# Single-residue swaps in a nanobody against a bacterial toxin

Target, a phage/plasmid maintenance toxin from Enterobacterales: MIFLTANDIAEFNAEIIPNGRPDNSKIEAVASRVLNAHHYDNVDDVYQLAAIYLIAISRGHIFLDGNKRTAFQSMALFLGINGVDLCASNQLEELTVEAAQGKIGVEQITEQLRELTE

Starting nanobody: QVQLQESGGGLVQPGGSLRLSCAASGFTFSDYGMSWVRQAPGEGREWVSSIIPSGGLTYYADSVKGRFTIARDNVKNTLYLLMDSLKSDDTAVYYCARGASDWYQFVNAYWGQGTQVTVSS

Folding the sequences together gives this model.
């Protein structure tokens, strides 16, 4: 399974928002949080790991701008490089907004991601 | 109109090398992430490699890491896959793919026609 580095996440924000001023310690914490879920909590579900990226980046206030879009792109790339293709849909954008607002958790995001990978 | 046209496939012996190209037109190439995906006969699609719009980050499937190199030329609007140390397991049709939009960079929506790579002794 291929994981994103802190640099990957920072570069995604830079592609979206030039000069997006990242908080490097928060980015490192996100990358570590996903790895720790896999290695120590035995999370092997690619959809659940993707949901952790989405939540952690969208809620973390890591960047001045573009946190939701960076979170979504990180999640989508993680799924894609691990062999899962998402379908473009309005539900994906709404999912990202709800995750950022704290309205849905990892379990709900995980199930919605499975449904959207047809 | 988004157009992607792959070229550079062919028959090669094990251990050989090929360079695939994907000519892109109908969109601003430098705004989109690009991927290579392959499909062997009777198999599902297998992701091979991806590159971000700037070209600054690249990603590879474990099966090709160290042997394949993805690159892009944003002046010539061309995506490349340099394949070295080819194995019989690399035999497939190779597709280049573009993300759906600037929001959906790595949700593949546009595909080329594919180019056949055959690795056989």
């Amino acid at each position: 399974m291929i994981f994103l580095t802190a640099n990957d996440i920072a570069e995604f924000n830079a592609e979206i928002i030039p000069n997006g001023r990242p908080d490097n310690s928060k980015i490192e914490a996100v990358a570590s949080r996903v790895l720790n879920a896999h290695h120590y909590d035995n999370v092997d579900d690619v959809y659940q790991l993707a949901a952790i990226y989405l939540i952690a980046i969208s809620r973390g206030h890591i960047f001045l701008d573009g946190n939701k879009r960076t979170a979504f792109q990180s999640m989508a790339l993680f799924l894609g490089i691990n062999g899962v293709d998402l379908c473009a849909s309005n539900q994906l954008e709404e999912l990202t907004v709800e995750a950022a607002q704290g309205k849905i958790g990892v379990e709900q995001i995980t199930e919605q991601l499975r449904e959207l990978t047809e | 109109q988004v157009q992607l046209q792959e070229s550079g496939g062919g028959l090669v012996q094990p251990g050989g090398s090929l360079r695939l190209s994907c000519a892109a037109s109908g969109f601003t190439f430098s705004d989109y992430g690009m991927s290579w995906v392959r499909q062997a006969p009777g198999e599902g699609r297998e992701w091979v490699s991806s590159i971000i719009p700037s070209g600054g980050l690249t990603y590879y499937a474990d099966s090709v890491k160290g042997r394949f190199t993805i690159a892009r030329d944003n002046v010539k609007n061309t995506l490349y896959l340099l394949m070295d140390s080819l194995k019989s397991d690399d035999t497939a049709v190779y597709y280049c793919a573009r993300g759906a939009s600037d929001w959906y960079q790595f949700v593949n929506a546009y595909w080329g026609q594919g180019t056949q790579v055959t690795v056989s002794s």

The site was largely helical. The nanobody's CDR2 faced the toxin's acidic Asp8, Glu11 and Glu15 and its hydrophobic Phe12, Leu77 and Ile81. CDR3 covered toxin Arg69, Phe72, Gln73 and Leu77 and reached the loop from Leu86 to Ser89. Numbering is sequential along each chain, following no antibody scheme.

Every structure and binding outcome described here was computed, not measured. Each candidate carried one swap in the best nanobody so far, called the reference.

## Leu57 to His

With Leu57 to His, the nanobody ended up with about the same predicted binding as before. Leucine had rested against toxin Asp8 and Glu11; histidine kept the Glu11 contact and hydrogen-bonded to Asp8. Nanobody Tyr59 lost its own bond to Asp8, however, so gain and loss may have cancelled. The swap was not kept.

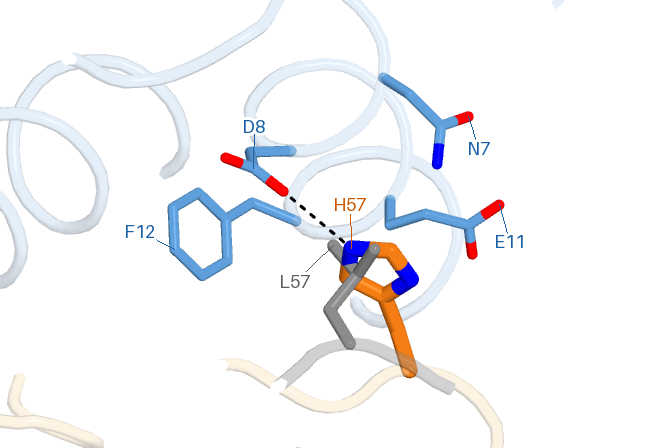
Leu57 (gray) to His (orange), with toxin Asn7, Asp8, Glu11 and Phe12 in blue. Throughout, dashed lines are the polar contacts of just the one model drawn; a bond that most other predictions lack is treated as absent in the text.

## Tyr59 to Asn

With Tyr59 to Asn in place, modelled binding was weaker than for the reference. Tyrosine had hydrogen-bonded to toxin Asp8 and lain against Leu77 and Ile81. The candidate could not be placed reliably, so loss of the ring's packing was only a possible cause.

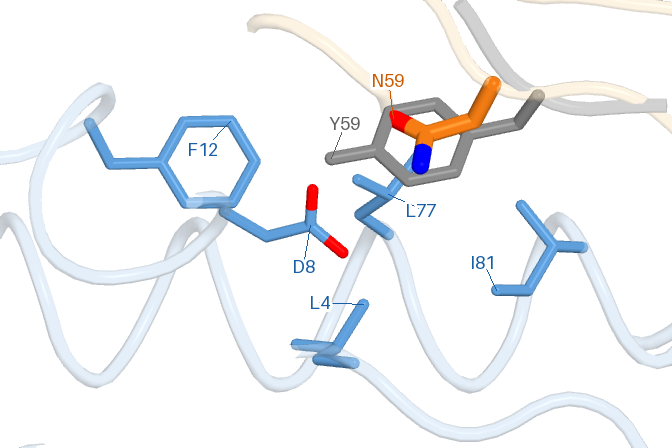
Tyr59 to Asn, beside toxin Asp8, Leu77 and Ile81.

## Val107 to Arg

Introducing Val107 to Arg lowered predicted binding. Valine had fitted against Leu86, Cys87 and Ala88 in the toxin's loop. No dependable structure emerged, but a long, charged side chain plausibly suited this nonpolar patch poorly.

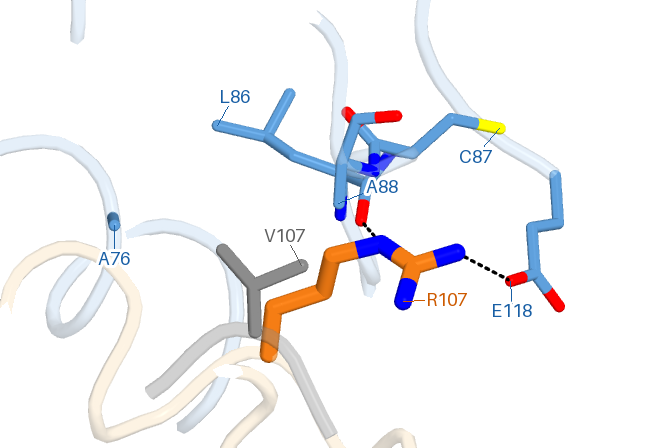
Val107 to Arg, near toxin Leu86, Cys87 and Ala88.

## Phe106 to Met

For Phe106 to Met, the prediction was weakened binding relative to the reference. Phenylalanine had leaned on toxin Leu77. Flexible methionine may have been a poor substitute for a rigid ring, although its placement was too uncertain to tell.

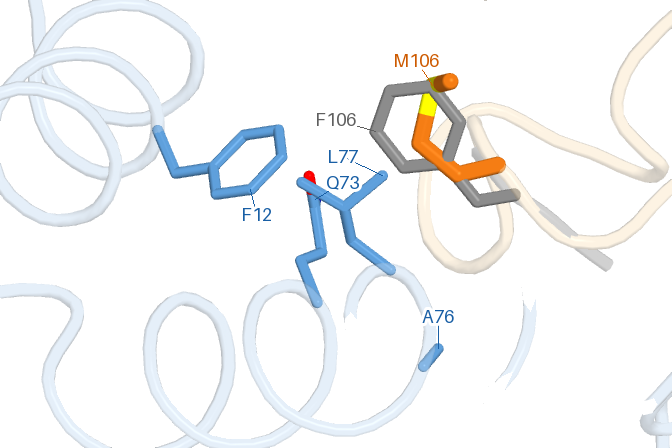
Phe106 to Met, with toxin Phe12, Gln73, Ala76 and Leu77.

## Leu57 to Arg

What Leu57 to Arg did was reduce computed binding. Arginine might seem a natural partner for toxin Asp8 and Glu11, which leucine had touched, but no trustworthy complex was available to explain the result. The starting nanobody remained the reference.

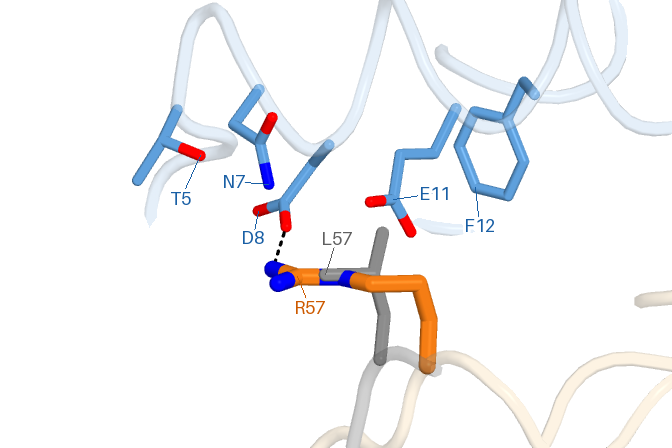
Leu57 to Arg, beside toxin Asp8, Glu11 and Phe12.

## Gln105 to Trp

The Gln105 to Trp candidate's predicted affinity increased. Glutamine had contacted only toxin Gln73, whereas tryptophan also reached Phe12, Glu15 and Ile16, bridging two helical parts of the site. A backbone hydrogen bond to toxin Gln73 passed from nanobody Asp102 to Trp103. Burial of hydrophobic surface under the broad indole ring probably accounted for the gain, and this candidate became the reference.

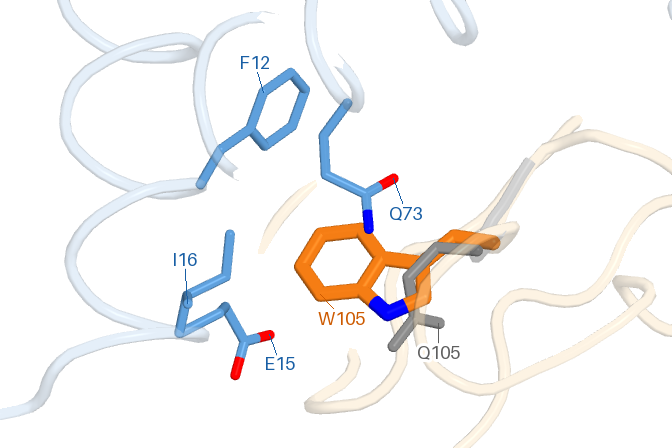
Gln105 to Trp, with toxin Phe12, Glu15, Ile16 and Gln73.

## Trp103 to Tyr

As for Trp103 to Tyr, the nanobody was predicted to bind about as well as before. Either ring lay against toxin Arg69 and Phe72, and the backbone hydrogen bond to Gln73 persisted. The smaller aromatic apparently sufficed, but was not adopted.

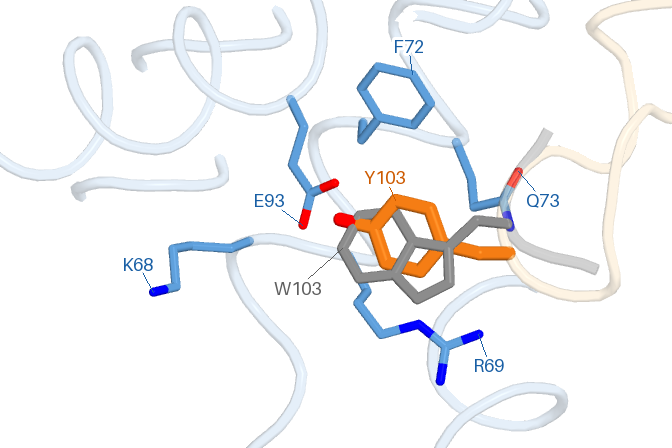
Trp103 to Tyr, near toxin Arg69, Phe72 and Gln73.

## Trp103 to Asp

With Trp103 to Asp in place, computed binding was about the same as for the reference. Aspartate gave up toxin Phe72 but formed a salt bridge with Arg69 and retained the backbone bond to Gln73. Charge pairing may have compensated for the lost aromatic contact. The reference kept tryptophan.

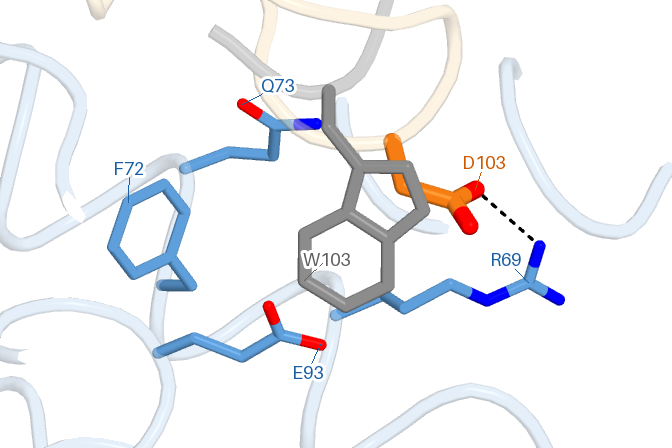
Trp103 to Asp, beside toxin Arg69, Phe72 and Gln73.

## Phe106 to Lys

Introducing Phe106 to Lys lowered predicted binding sharply, and the swap was dropped. The model gave no reliable arrangement of the two proteins. Since phenylalanine had sat against toxin Leu77, the likely cost was placing a charge in hydrophobic surroundings.

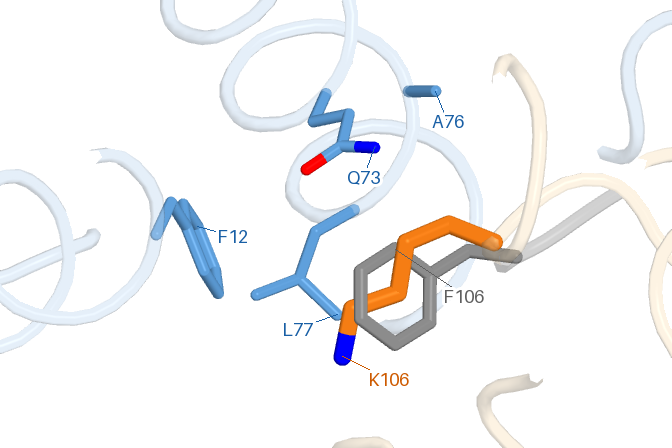
Phe106 to Lys, with toxin Phe12, Ala76 and Leu77.

## Ser54 to Phe

For Ser54 to Phe, the computed verdict was weaker binding than the reference. Serine had held toxin Glu15 through side-chain and backbone hydrogen bonds; phenylalanine merely touched it. A ring cannot replace a hydroxyl as a donor to a carboxylate, which probably explained the decline. Serine stayed.

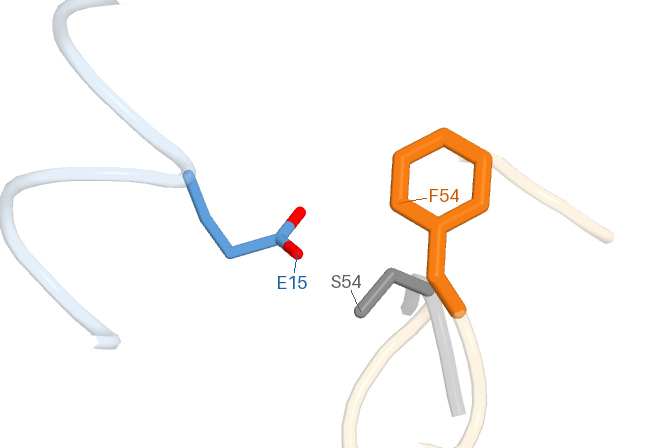
Ser54 to Phe, beside toxin Glu15.

## Leu57 to Trp

Leu57 to Trp essentially left predicted binding as it was. In this reference, leucine contacted toxin Glu11 and Phe12. Tryptophan instead met Asn7 and Glu11 and hydrogen-bonded to Asp8, while nanobody Tyr59 lost its bond to that aspartate. As with histidine earlier, positions 57 and 59 seemed to compete for one partner. The swap was not retained.

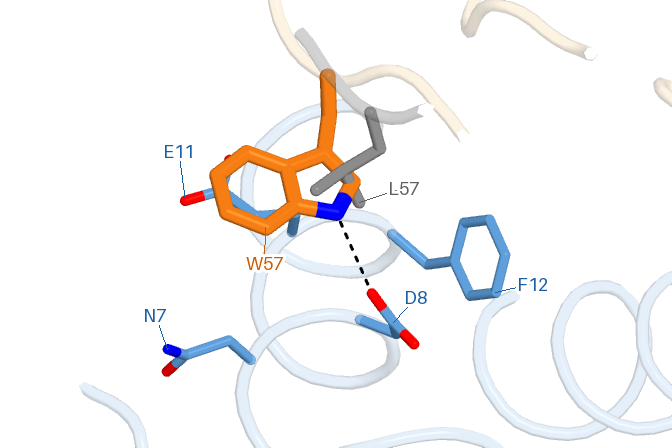
Leu57 to Trp, with toxin Asn7, Asp8, Glu11 and Phe12.

## Tyr59 to Asn alongside Trp105

The Tyr59 to Asn candidate's modelled affinity increased, making it the new reference. Asparagine preserved the hydrogen bond to toxin Asp8 without the tyrosine's packing on Asp8, Leu77 and Ile81. Nanobody Pro53 regained contact with toxin Glu15, and nanobody Leu57 with toxin Asp8.

The same swap had been unfavorable in the starting nanobody. Perhaps the anchoring from Trp105 made the tyrosine ring dispensable, allowing CDR2 to settle around a smaller residue.

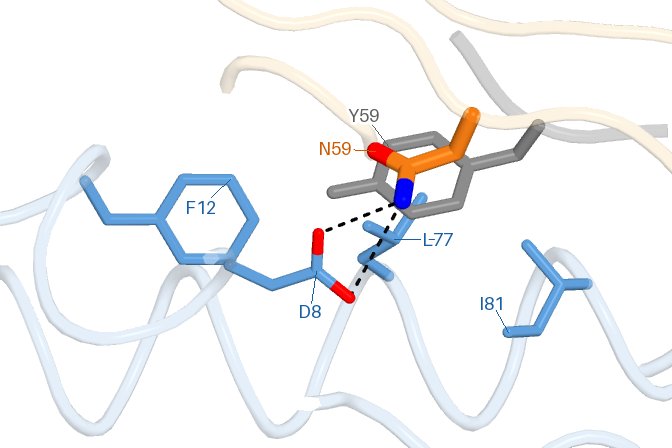
Tyr59 to Asn, near toxin Asp8, Phe12, Leu77 and Ile81.

## Phe106 to Val

After Phe106 to Val, the nanobody ended up with poorer predicted binding. Phenylalanine by now touched toxin Phe12, Ala76 and Leu77. Valine kept the latter two but fell short of Phe12, suggesting that reach mattered as well as hydrophobicity. The reference was unchanged.

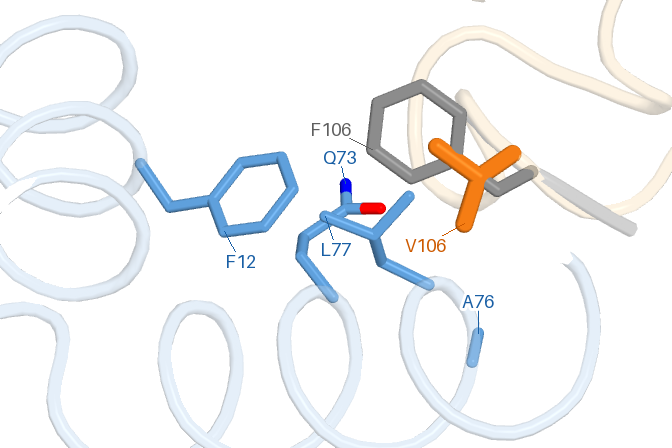
Phe106 to Val, with toxin Phe12, Ala76 and Leu77.

## Ser50 to Phe

With Ser50 to Phe in place, computed binding was far weaker than for the reference. Serine had only grazed toxin Leu77, while phenylalanine pressed against both Phe12 and Leu77. Despite this added packing, nanobody Asn59 lost its hydrogen bond to toxin Asp8. The ring may have crowded an already filled interface, and it was not kept.

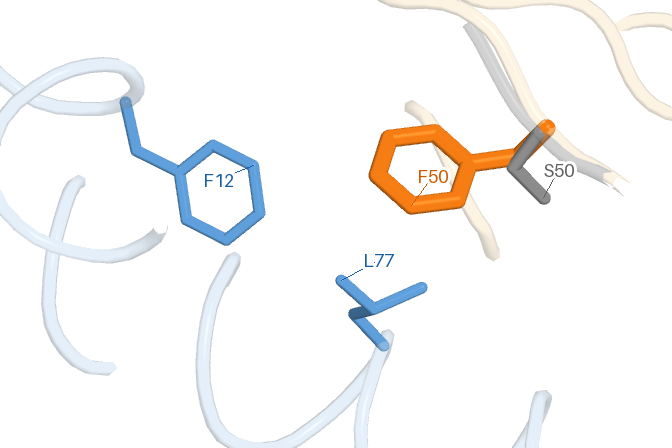
Ser50 to Phe, beside toxin Phe12 and Leu77.

## Trp105 to Leu

Introducing Trp105 to Leu greatly lowered expected binding, so tryptophan stayed. It had spanned toxin Phe12, Glu15, Ile16 and Gln73, with a backbone hydrogen bond to the last. Leucine's position could not be established, but it was presumably too small to bridge that surface.

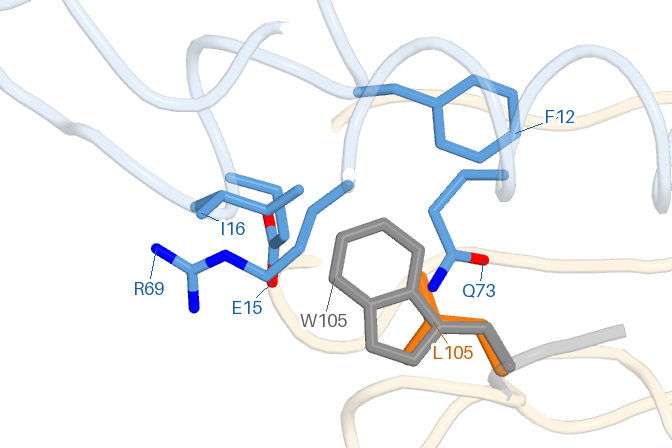
Trp105 to Leu, with toxin Phe12, Glu15, Ile16 and Gln73.

## Leu57 to His alongside Asn59 and Trp105

For Leu57 to His, the prediction was greatly improved binding, and the candidate became the reference. Histidine retained leucine's contacts with toxin Asp8, Glu11 and Phe12 and added a hydrogen bond to Asp8. Nanobody Phe106 also reached toxin Gln73.

Earlier, this swap had cost nanobody Tyr59 its bond to toxin Asp8, but Asn59 kept that bond. Histidine and asparagine could apparently share the carboxylate, which may explain why a previously neutral swap now helped.

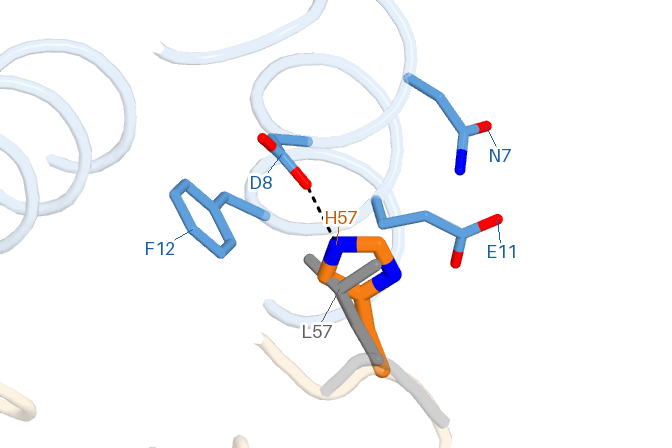
Leu57 to His, near toxin Asp8, Glu11 and Phe12.

## Trp105 to Gln

The effect of Trp105 to Gln was to reduce predicted binding severely. Glutamine lost toxin Phe12, Glu15 and Ile16 and scarcely reached Gln73. Nanobody Tyr104 gained contacts with toxin Ala88 and Leu92, evidently too little compensation. Even with the altered CDR2, the interface appeared to depend on tryptophan, which was retained.

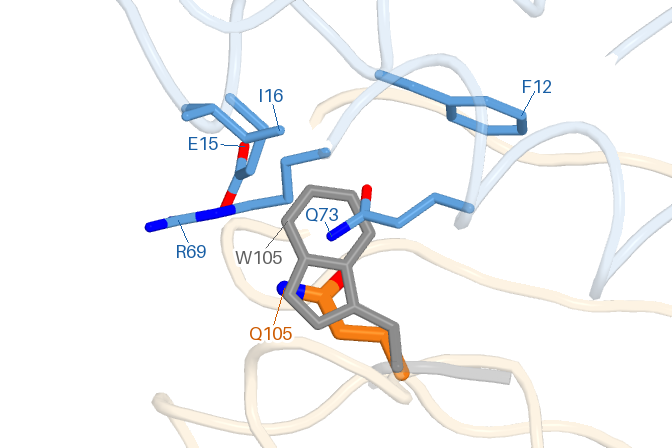
Trp105 to Gln, beside toxin Phe12, Glu15, Ile16 and Gln73.

## Phe106 to Met alongside His57, Asn59 and Trp105

The Phe106 to Met candidate's computed affinity decreased steeply. Methionine still touched toxin Phe12, Ala76 and Leu77 but missed Gln73, and nanobody His57 lost contact with toxin Phe12. These modest changes only partly explained so large a decline; the flat ring may also have supported neighboring packing.

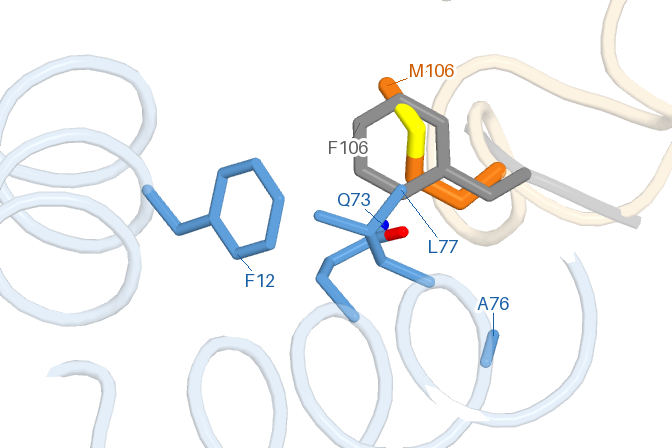
Phe106 to Met, near toxin Phe12, Gln73, Ala76 and Leu77.

## Gln105 to Trp, Tyr59 to Asn and Leu57 to His together

The best design carried these three swaps and was predicted to bind far better than the starting nanobody, with a confidently modelled interface.

Final sequence: QVQLQESGGGLVQPGGSLRLSCAASGFTFSDYGMSWVRQAPGEGREWVSSIIPSGGHTNYADSVKGRFTIARDNVKNTLYLLMDSLKSDDTAVYYCARGASDWYWFVNAYWGQGTQVTVSS

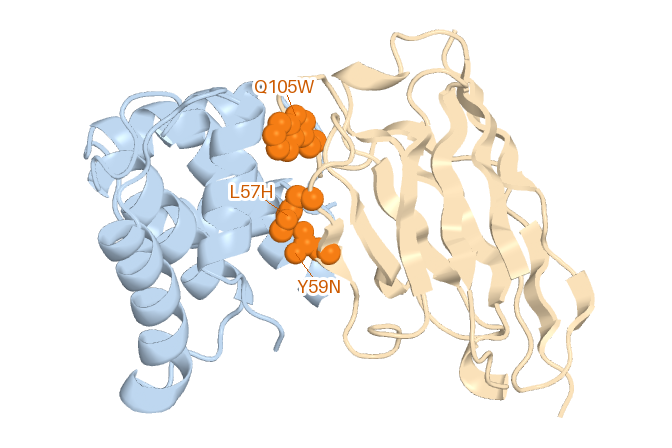
The final complex, with the toxin pale blue, the nanobody pale orange and the changed side chains as orange spheres.

The predictions favored an aromatic core in CDR3: Trp105 to bridge toxin Phe12, Ile16 and Gln73, and beside it Phe106 to cover toxin Phe12, Ala76 and Leu77. Compact, nonpolar Val107 suited the toxin's loop. Nanobody position 103 was more tolerant, accepting an aromatic ring or an aspartate next to toxin Arg69.

Against the acidic helix, the predictions favored modestly sized hydrogen-bond donors in CDR2: Ser54 for toxin Glu15, and His57 with Asn59 for toxin Asp8. Context mattered, since Asn59 helped only once Trp105 was present, and His57 only in the design carrying both. The nanobody changes to avoid, by these predictions, were phenylalanine at 50 or 54, positive charge at 57, 106 or 107, and smaller or more flexible replacements for the rings at 105 and 106.